Researcher: The target is an Imm51 family immunity protein from Actinomycetes: MVDQNALAPFVLIEQETAPGTFELVLYDGDMEEVEDTFHALNAEGHGHGWEGLAQSVVKAQMPEISNHLHFTSEAGTFVVTSNALSALQRLATVLHAAFHRRTLLHELIRNADPDLLPR

The starting design is a 65-residue minibinder: QSKILEILLAVFEMLENGMSEEEAVKAFEEMAEELADDSDFDDDEIEDIKAFFREEMKIFASLAQ

Structure prediction before any mutation:
């Protein structure tokens, strides 16, 4: 069983309606805590912003998991789903690390693909 | 690209390939020292980075089990 608090504030759960499908979620109330880091780089720090960041990081440094990820974020909610739990766990841990270390978050946003990162 | 993220991903790969957590800690602490030698990090910053890697490694290992 996955410790729900290990990835806080990200939530990693198995979908009740689709066993074997997992989702990773971040809500806008929690995204507000690091929004200033996105704004300092002229980027949106909410659901579409986190999605663009995640897609950029996957493309640049974890391309092997890209085909396993399906992003369905909205302005208030970052959401990615996958049938490949290990791929989602790797992404989740990377995003958790960025959330809790501002210098890493800043670096990843600065390096993000500008075509993916909403402004 | 991010050097910190490169080290994290290298550690995750080591764990996925069967390296023990103890061996992985030794490996990433060496990589953190090398990063510090290439940068102007002081001793406190080096220890902060090591603690950060240790915490993220433990989270990843717990998820993989």
């Amino acid at each position: 069983m996955v410790d729900q608090n290990a990835l806080a504030p990200f939530v990693l759960i198995e979908q009740e309606t689709a066993p074997g499908t997992f989702e990773l979620v971040l809500y806008d109330g929690d995204m507000e805590e690091v929004e200033d880091t996105f704004h300092a780089l002229n980027a949106e720090g909410h659901g579409h912003g986190w999605e663009g960041l995640a897609q950029s990081v996957v493309k640049a440094q974890m391309p092997e998991i890209s085909n396993h990820l399906h992003f369905t974020s909205e302005a208030g909610t970052f959401v990615v789903t996958s049938n490949a739990l290990s791929a989602l766990q790797r992404l989740a841990t990377v995003l958790h690390a960025a959330f809790h270390r501002r210098t890493l978050l800043h670096e990843l946003i600065r390096n993000a693909d500008p075509d993916l990162l909403p402004r | 690209q991010s050097k910190i993220l490169e080290i994290l991903l290298a550690v995750f790969e080591m764990l996925e390939n069967g390296m023990s957590e103890e061996e992985a800690v030794k490996a990433f602490e060496e990589m953190a020292e090398e990063l510090a030698d290439d940068s102007d990090f002081d001793d406190d910053e080096i220890e902060d980075i090591k603690a950060f890697f240790r915490e993220e490694m433990k989270i990843f290992a717990s998820l993989a089990q």

How does it sit?

Modeller: All structures and binding changes here are predictions, not measurements. The binder's first and third helices lie against a mostly helical surface. Its Leu5, Leu9, Phe12, Phe52 and Phe60 cover target residues including Gln61, Arg90, Thr93, Val94 and Ala97, while its Glu16 and Asp48 form salt bridges with target Arg90 and Arg101.

Researcher: Binder Ala64, in the third helix, makes no lasting contact. Is the p.Ala64Met mutant going to bind worse?

Modeller: No, it is predicted to bind far better and becomes the running best. Methionine only grazes target Gln89, which hardly explains so large a gain.

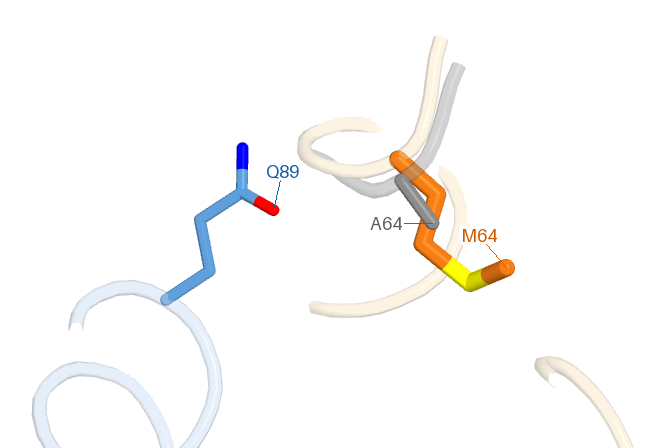
p.Ala64Met beside target Gln89, with the old side chain gray, the new one orange and target residues blue. In every panel, a dashed line is a polar contact in that particular model; a bond that most other predictions lack is treated as absent in the text.

Researcher: Binder Phe12 rests against target Arg90 and Thr93. Would you expect p.Phe12Tyr to help engagement?

Modeller: No, it should hinder it greatly. Tyrosine keeps Thr93, but both it and binder Leu9 lose Arg90. The added hydroxyl may fit poorly in this packed spot.

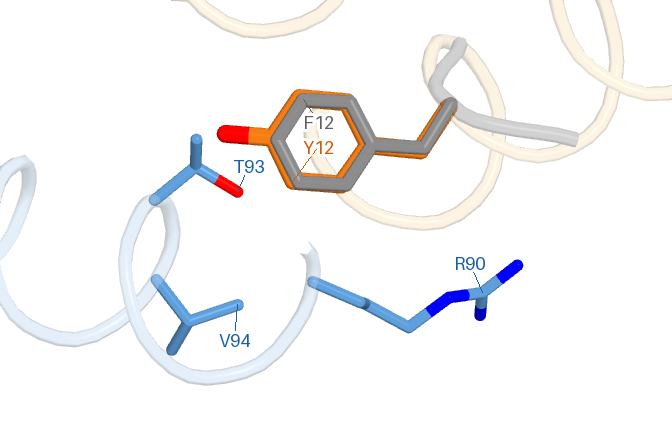
p.Phe12Tyr with target Arg90, Thr93 and Val94.

Researcher: Binder Gln1 lightly touches target Ala60, Gln61 and Asn111; Ile4 meets target Leu104; Glu56 hydrogen-bonds to target His96; Ile59 covers target Ala6 and Leu7. Would switching to p.Gln1Trp/p.Ile4Met/p.Glu56His/p.Ile59Trp improve our hit?

Modeller: No, a major predicted setback, with no reliable placement on the target. Tryptophan might crowd Ala6 and Leu7, but no mutation can be singled out.

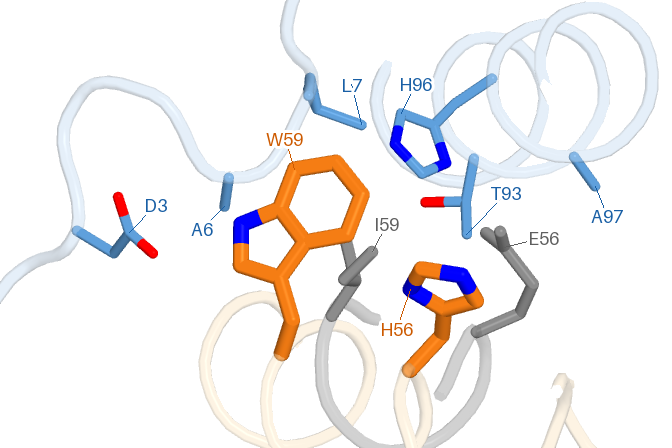
p.Ile59Trp/p.Glu56His laid onto the earlier pose, near target Ala6, Leu7 and His96.

Researcher: Binder Leu9 contacts target Gln61, Met62 and Arg90; Phe12, target Arg90 and Thr93; Phe52, target Ala97 and Arg101. Binder Ser62 skims target Ala6. Say whether p.Leu9Glu/p.Phe12Leu/p.Phe52Tyr/p.Ser62Phe hurts or helps.

Modeller: It hurts predicted binding severely, leaving the pose uncertain. Burying a charge at binder position 9 is one possible cause among several.

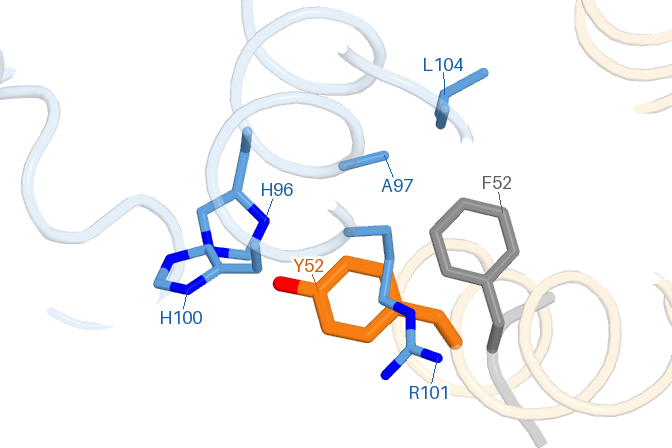
p.Phe52Tyr with target Ala97, His100, Arg101 and Leu104.

Researcher: Binder Ser2 hydrogen-bonds to target Gln61 and Glu107, Leu5 and Leu9 flank that Gln61, and Glu56 bonds to target His96. Can you tell me whether p.Ser2Asn/p.Leu5Thr/p.Leu9Asp/p.Glu56Lys damages the interface?

Modeller: Yes, binding likely suffers badly, and no convincing complex emerges. Making both leucines polar plausibly removes hydrophobic burial, though the other mutations may contribute.

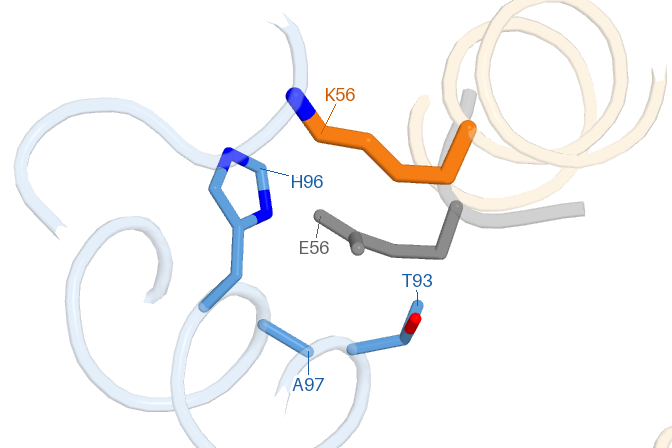
p.Glu56Lys laid onto the earlier pose, near target Thr93, His96 and Ala97.

Researcher: Binder Phe12 and Phe60 share target Arg90 and Thr93, Phe52 covers target Ala97 and Arg101, and Glu29 touches nothing steadily. Does p.Phe12Met/p.Glu29Lys/p.Phe52His/p.Phe60His make a better or worse binder?

Modeller: A much worse one, as modelled. Met12 keeps its partners, and His52 and His60 hydrogen-bond to Arg101 and Thr93, but they lose target Ala97 and Gln89 respectively. Those bonds may not repay the lost nonpolar surface.

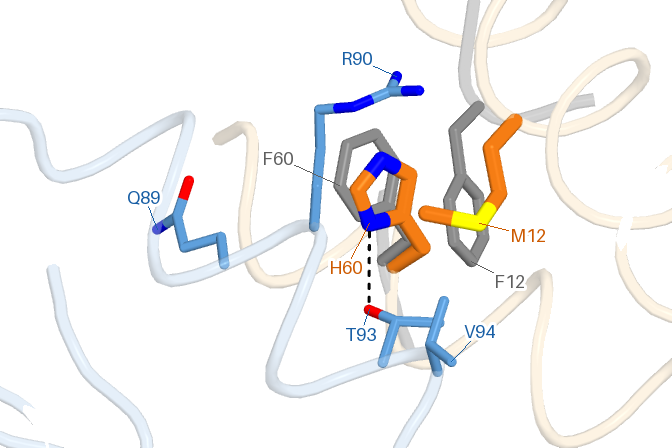
p.Phe60His/p.Phe12Met with target Gln89, Arg90, Thr93 and Val94.

Researcher: Binder Glu6, in the first helix, just brushes target Gln61. Will p.Glu6Leu bind worse?

Modeller: Yes, worse in the prediction. Leucine also only brushes Gln61, and binder Ser2 loses its backbone bond there. A greasy side chain probably gains little at this polar rim.

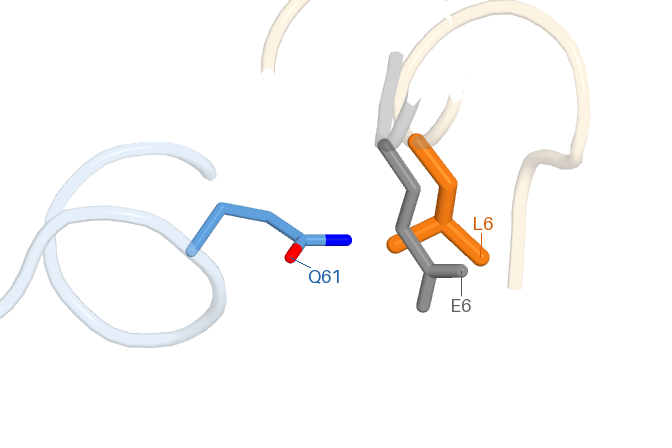
p.Glu6Leu beside target Gln61.

Researcher: Binder Leu5 meets target Gln61 and Val94; Phe52 and Glu56 share target Ala97; Leu63 contacts target Leu7 and Gln89. Should p.Leu5Ile/p.Phe52Asp/p.Glu56Lys/p.Leu63Gln help engagement?

Modeller: No, it should hinder it considerably. The binder shifts: Ile5 reaches target Leu104 and Leu108, Lys56 bonds to target His96, and Asp52 hardly touches anything. Gln63 bonds to Gln89 but loses Leu7. The new contacts apparently cannot replace the original packing.

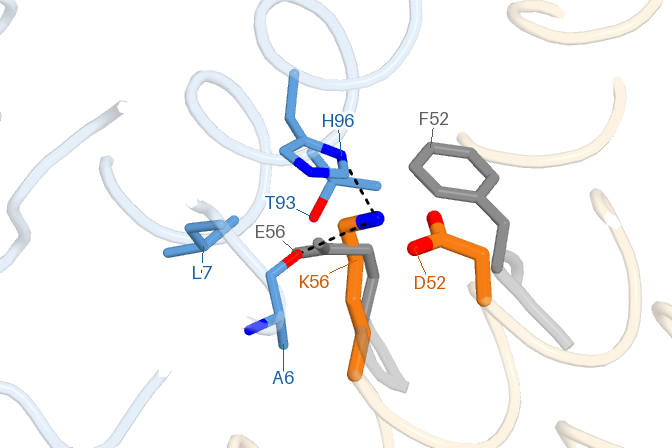
p.Glu56Lys/p.Phe52Asp near target Ala6, Leu7, Thr93 and His96, with the old binder laid onto the new pose.

Researcher: Binder Leu9 nestles among target Gln61, Met62 and Arg90. Would p.Leu9Ser improve on the running best?

Modeller: No, a large predicted setback, without a trustworthy pose. Serine is probably too small and polar to fill that space. The mutants carrying glutamate or aspartate here also lost their pose, consistent with a need for hydrophobic bulk.

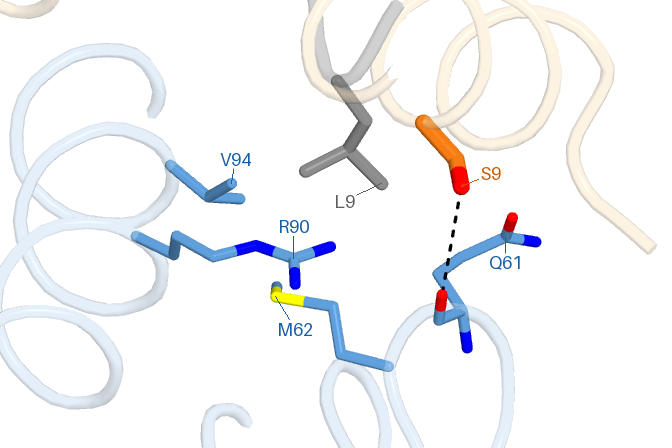
p.Leu9Ser with target Gln61, Met62, Arg90 and Val94.

Researcher: Binder Glu6 and Leu8 graze target Gln61 and Ala97 respectively; Phe12 meets target Arg90 and Thr93; Leu63 has a backbone bond to target Gln89. Does p.Glu6Asp/p.Leu8Ala/p.Phe12Trp/p.Leu63Phe hurt or help?

Modeller: It hurts greatly in the model. Asp6 bonds to Gln61, but Ala8 loses contact, Trp12 trades Arg90 for target Val94, and Phe63 loses the backbone bond. The bigger rings may disturb the fit, though neither is tested alone.

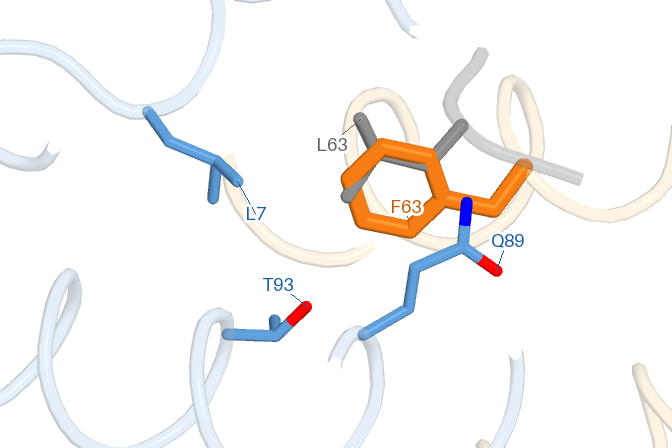
p.Leu63Phe with target Leu7, Gln89 and Thr93.

Researcher: Binder Ile49, in the third helix, skims target Arg101. Does p.Ile49Leu damage the interface?

Modeller: No, it likely benefits binding, and this becomes the running best. Leucine still only skims Arg101, so contacts don't explain the gain. Its stronger preference for helices might.

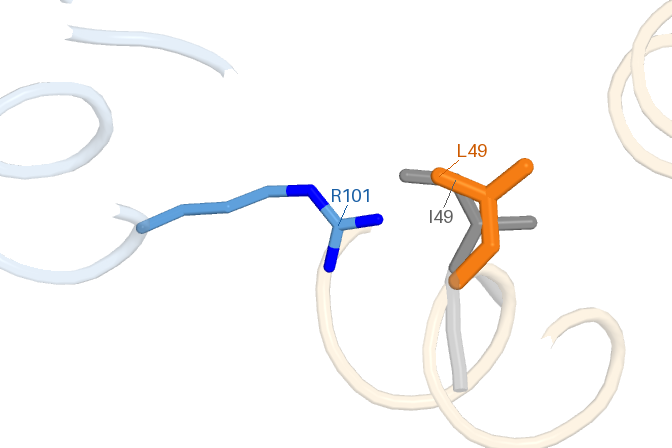
p.Ile49Leu beside target Arg101.

Researcher: Binder Gln1 now bonds to target Ala60's backbone; Leu5 meets target Gln61 and Val94; Leu49 grazes target Arg101; Phe60 covers target Arg90 and Thr93. Is p.Gln1Gly/p.Leu5Met/p.Leu49Ile/p.Phe60Met a better or worse binder?

Modeller: A far worse one, by prediction. Met5 adds target Val57 and Leu108, but Gly1 loses the bond and Met60 loses Arg90. Undoing the favorable mutation at binder position 49 may add to the cost.

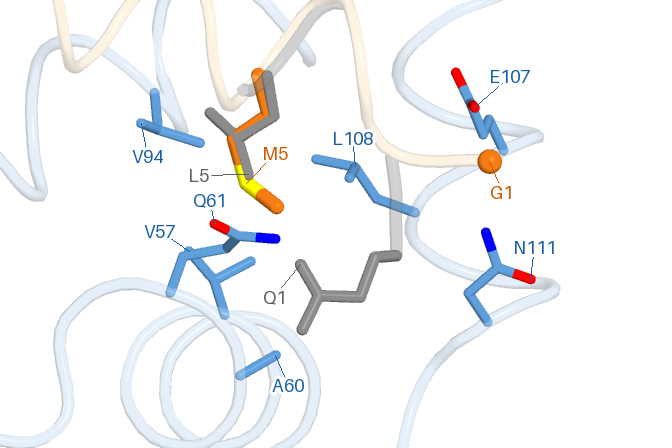
p.Leu5Met/p.Gln1Gly near target Val57, Ala60, Gln61, Val94 and Leu108.

Researcher: Binder Phe52 lies across target Ala97 and Arg101. Is p.Phe52His alone going to bind worse?

Modeller: Yes, far worse as computed. Histidine hydrogen-bonds to Arg101 but leaves Ala97, and binder Phe12 loses target Arg90. Covering alanine's methyl group seems more valuable than that polar bond.

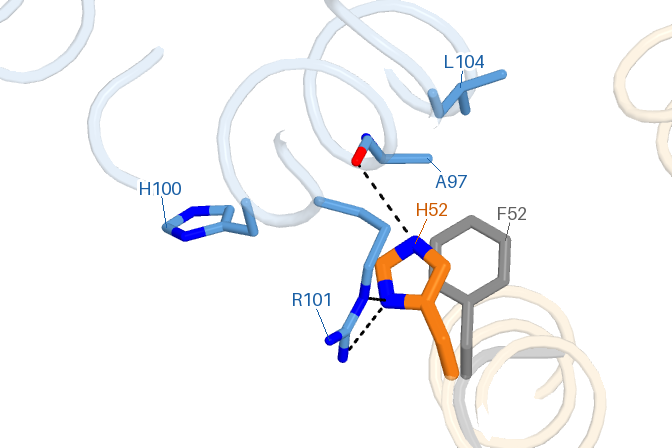
p.Phe52His with target Ala97, His100, Arg101 and Leu104.

Researcher: Binder Ala24, in the second helix, has no stable target contact. Would you expect p.Ala24Thr to help?

Modeller: No, predicted engagement seems unaffected, so the running best stays. Threonine also sits clear of the target, presumably why it matters little.

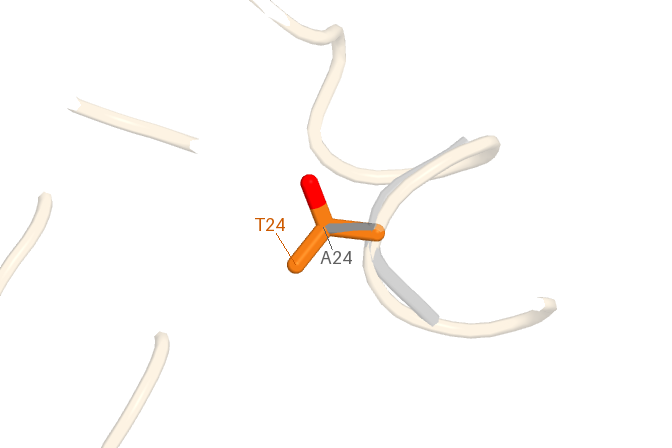
p.Ala24Thr, with no target residue close enough to draw.

Researcher: Binder Asp38 and Ile46 lack steady target contacts, while Phe52 and Glu56 share target Ala97, and Glu56 bonds to target His96. Would p.Asp38Lys/p.Ile46Ala/p.Phe52His/p.Glu56Thr improve our hit?

Modeller: No, a substantial predicted setback. His52 meets target His100 and Arg101 but loses Ala97, and the shorter Thr56 loses the bond. That histidine was costly alone, so it could account for much of this.

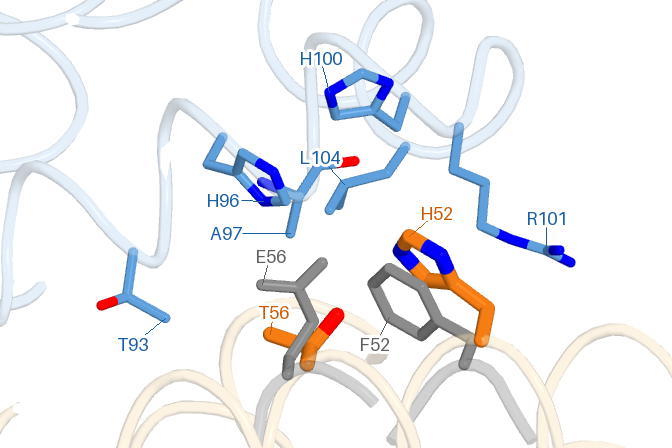
p.Phe52His/p.Glu56Thr near target His96, Ala97, His100 and Arg101.

Researcher: Take binder Phe52 again, against target Ala97 and Arg101. Say whether p.Phe52Val hurts or helps.

Modeller: It hurts predicted binding sharply. Valine retains only Arg101, and binder Phe12 again loses target Arg90. Being hydrophobic is apparently insufficient without phenylalanine's reach.

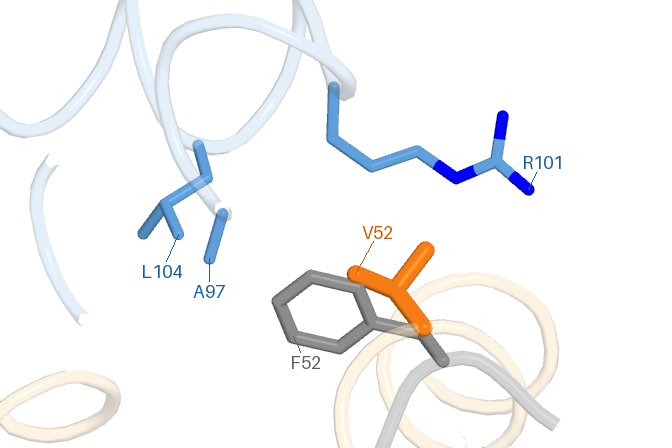
p.Phe52Val with target Ala97, Arg101 and Leu104.

Researcher: Binder Lys3 brushes target Glu107, Glu16 pairs with target Arg90, and Leu49 and Phe52 border target Arg101. Does p.Lys3Gly/p.Glu16Thr/p.Leu49Tyr/p.Phe52Trp damage the interface?

Modeller: Yes, binding likely suffers heavily, with no dependable pose. Removing the salt bridge, crowding Arg101 or loosening the first helix with glycine could each contribute.

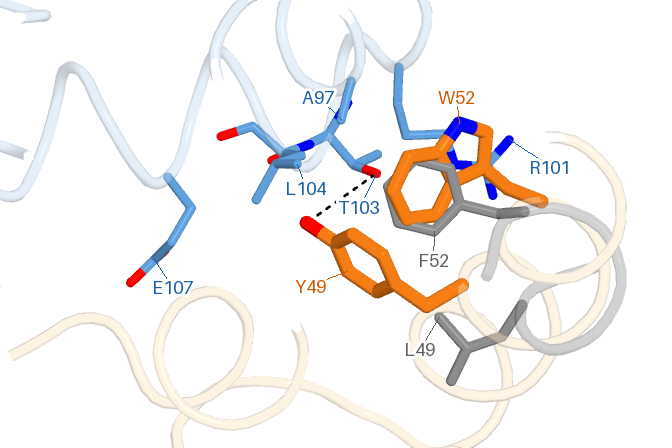
p.Phe52Trp/p.Leu49Tyr near target Ala97, Arg101 and Leu104.

Researcher: Binder Gln1 bonds to target Ala60's backbone and leans on target Gln61. Binder Glu13, Ala24 and Asp40 make no lasting contact. Does p.Gln1Ser/p.Glu13Asp/p.Ala24Thr/p.Asp40Gly give a better or worse binder?

Modeller: A better predicted binder, and the new running best. Ser1 gives up those contacts and grazes target Glu107 and Asn111, while Asp13 forms a salt bridge with target Arg90. That pairing is a plausible cause, but it isn't isolated. Thr24, neutral alone, and the loop residue Gly40 remain off the interface.

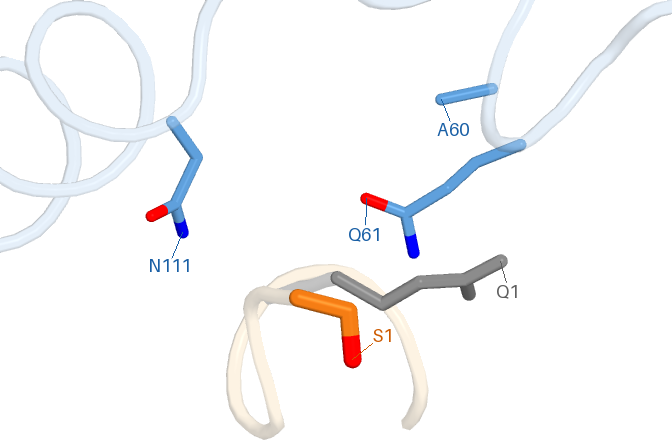
p.Gln1Ser near target Ala60, Gln61 and Asn111.

Researcher: Which design is best overall?

Modeller: That one, carrying p.Gln1Ser/p.Glu13Asp/p.Ala24Thr/p.Asp40Gly/p.Ile49Leu/p.Ala64Met. It has a confidently modelled interface and is predicted to bind far better than the start.

Its sequence is: SSKILEILLAVFDMLENGMSEEETVKAFEEMAEELADDSGFDDDEIEDLKAFFREEMKIFASLMQ

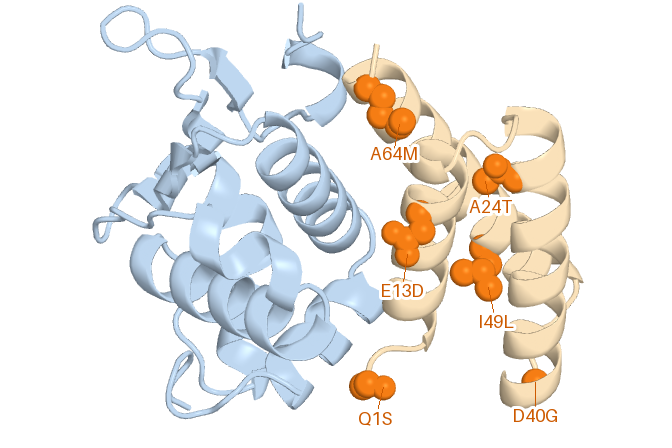
The final complex, with the target pale blue, the binder pale orange and side chains that differ from the start as orange spheres.

Researcher: What does this target want from a binder?

Modeller: The predictions favor a closely fitted hydrophobic face. Single mutations make the clearest case for binder Leu9 against target Gln61, Met62 and Arg90, Phe12 against target Arg90 and Thr93, and Phe52 across target Ala97 and Arg101. Binder Ile4, Leu5, Ile59, Phe60 and Leu63 complete that face, though they were changed only in combinations.

Around it, the best model uses polar side chains: binder Asp13 and Glu16 for target Arg90, Glu56 for target His96, and Ser2 for target Glu107. At the edges, binder Met64 and Leu49 improve predicted binding despite little contact.

The predictions argue against a small polar residue at binder position 9, a hydroxyl on the ring at 12, smaller or more polar residues at 52, and leucine at 6. New hydrogen bonds do not appear to compensate for lost packing.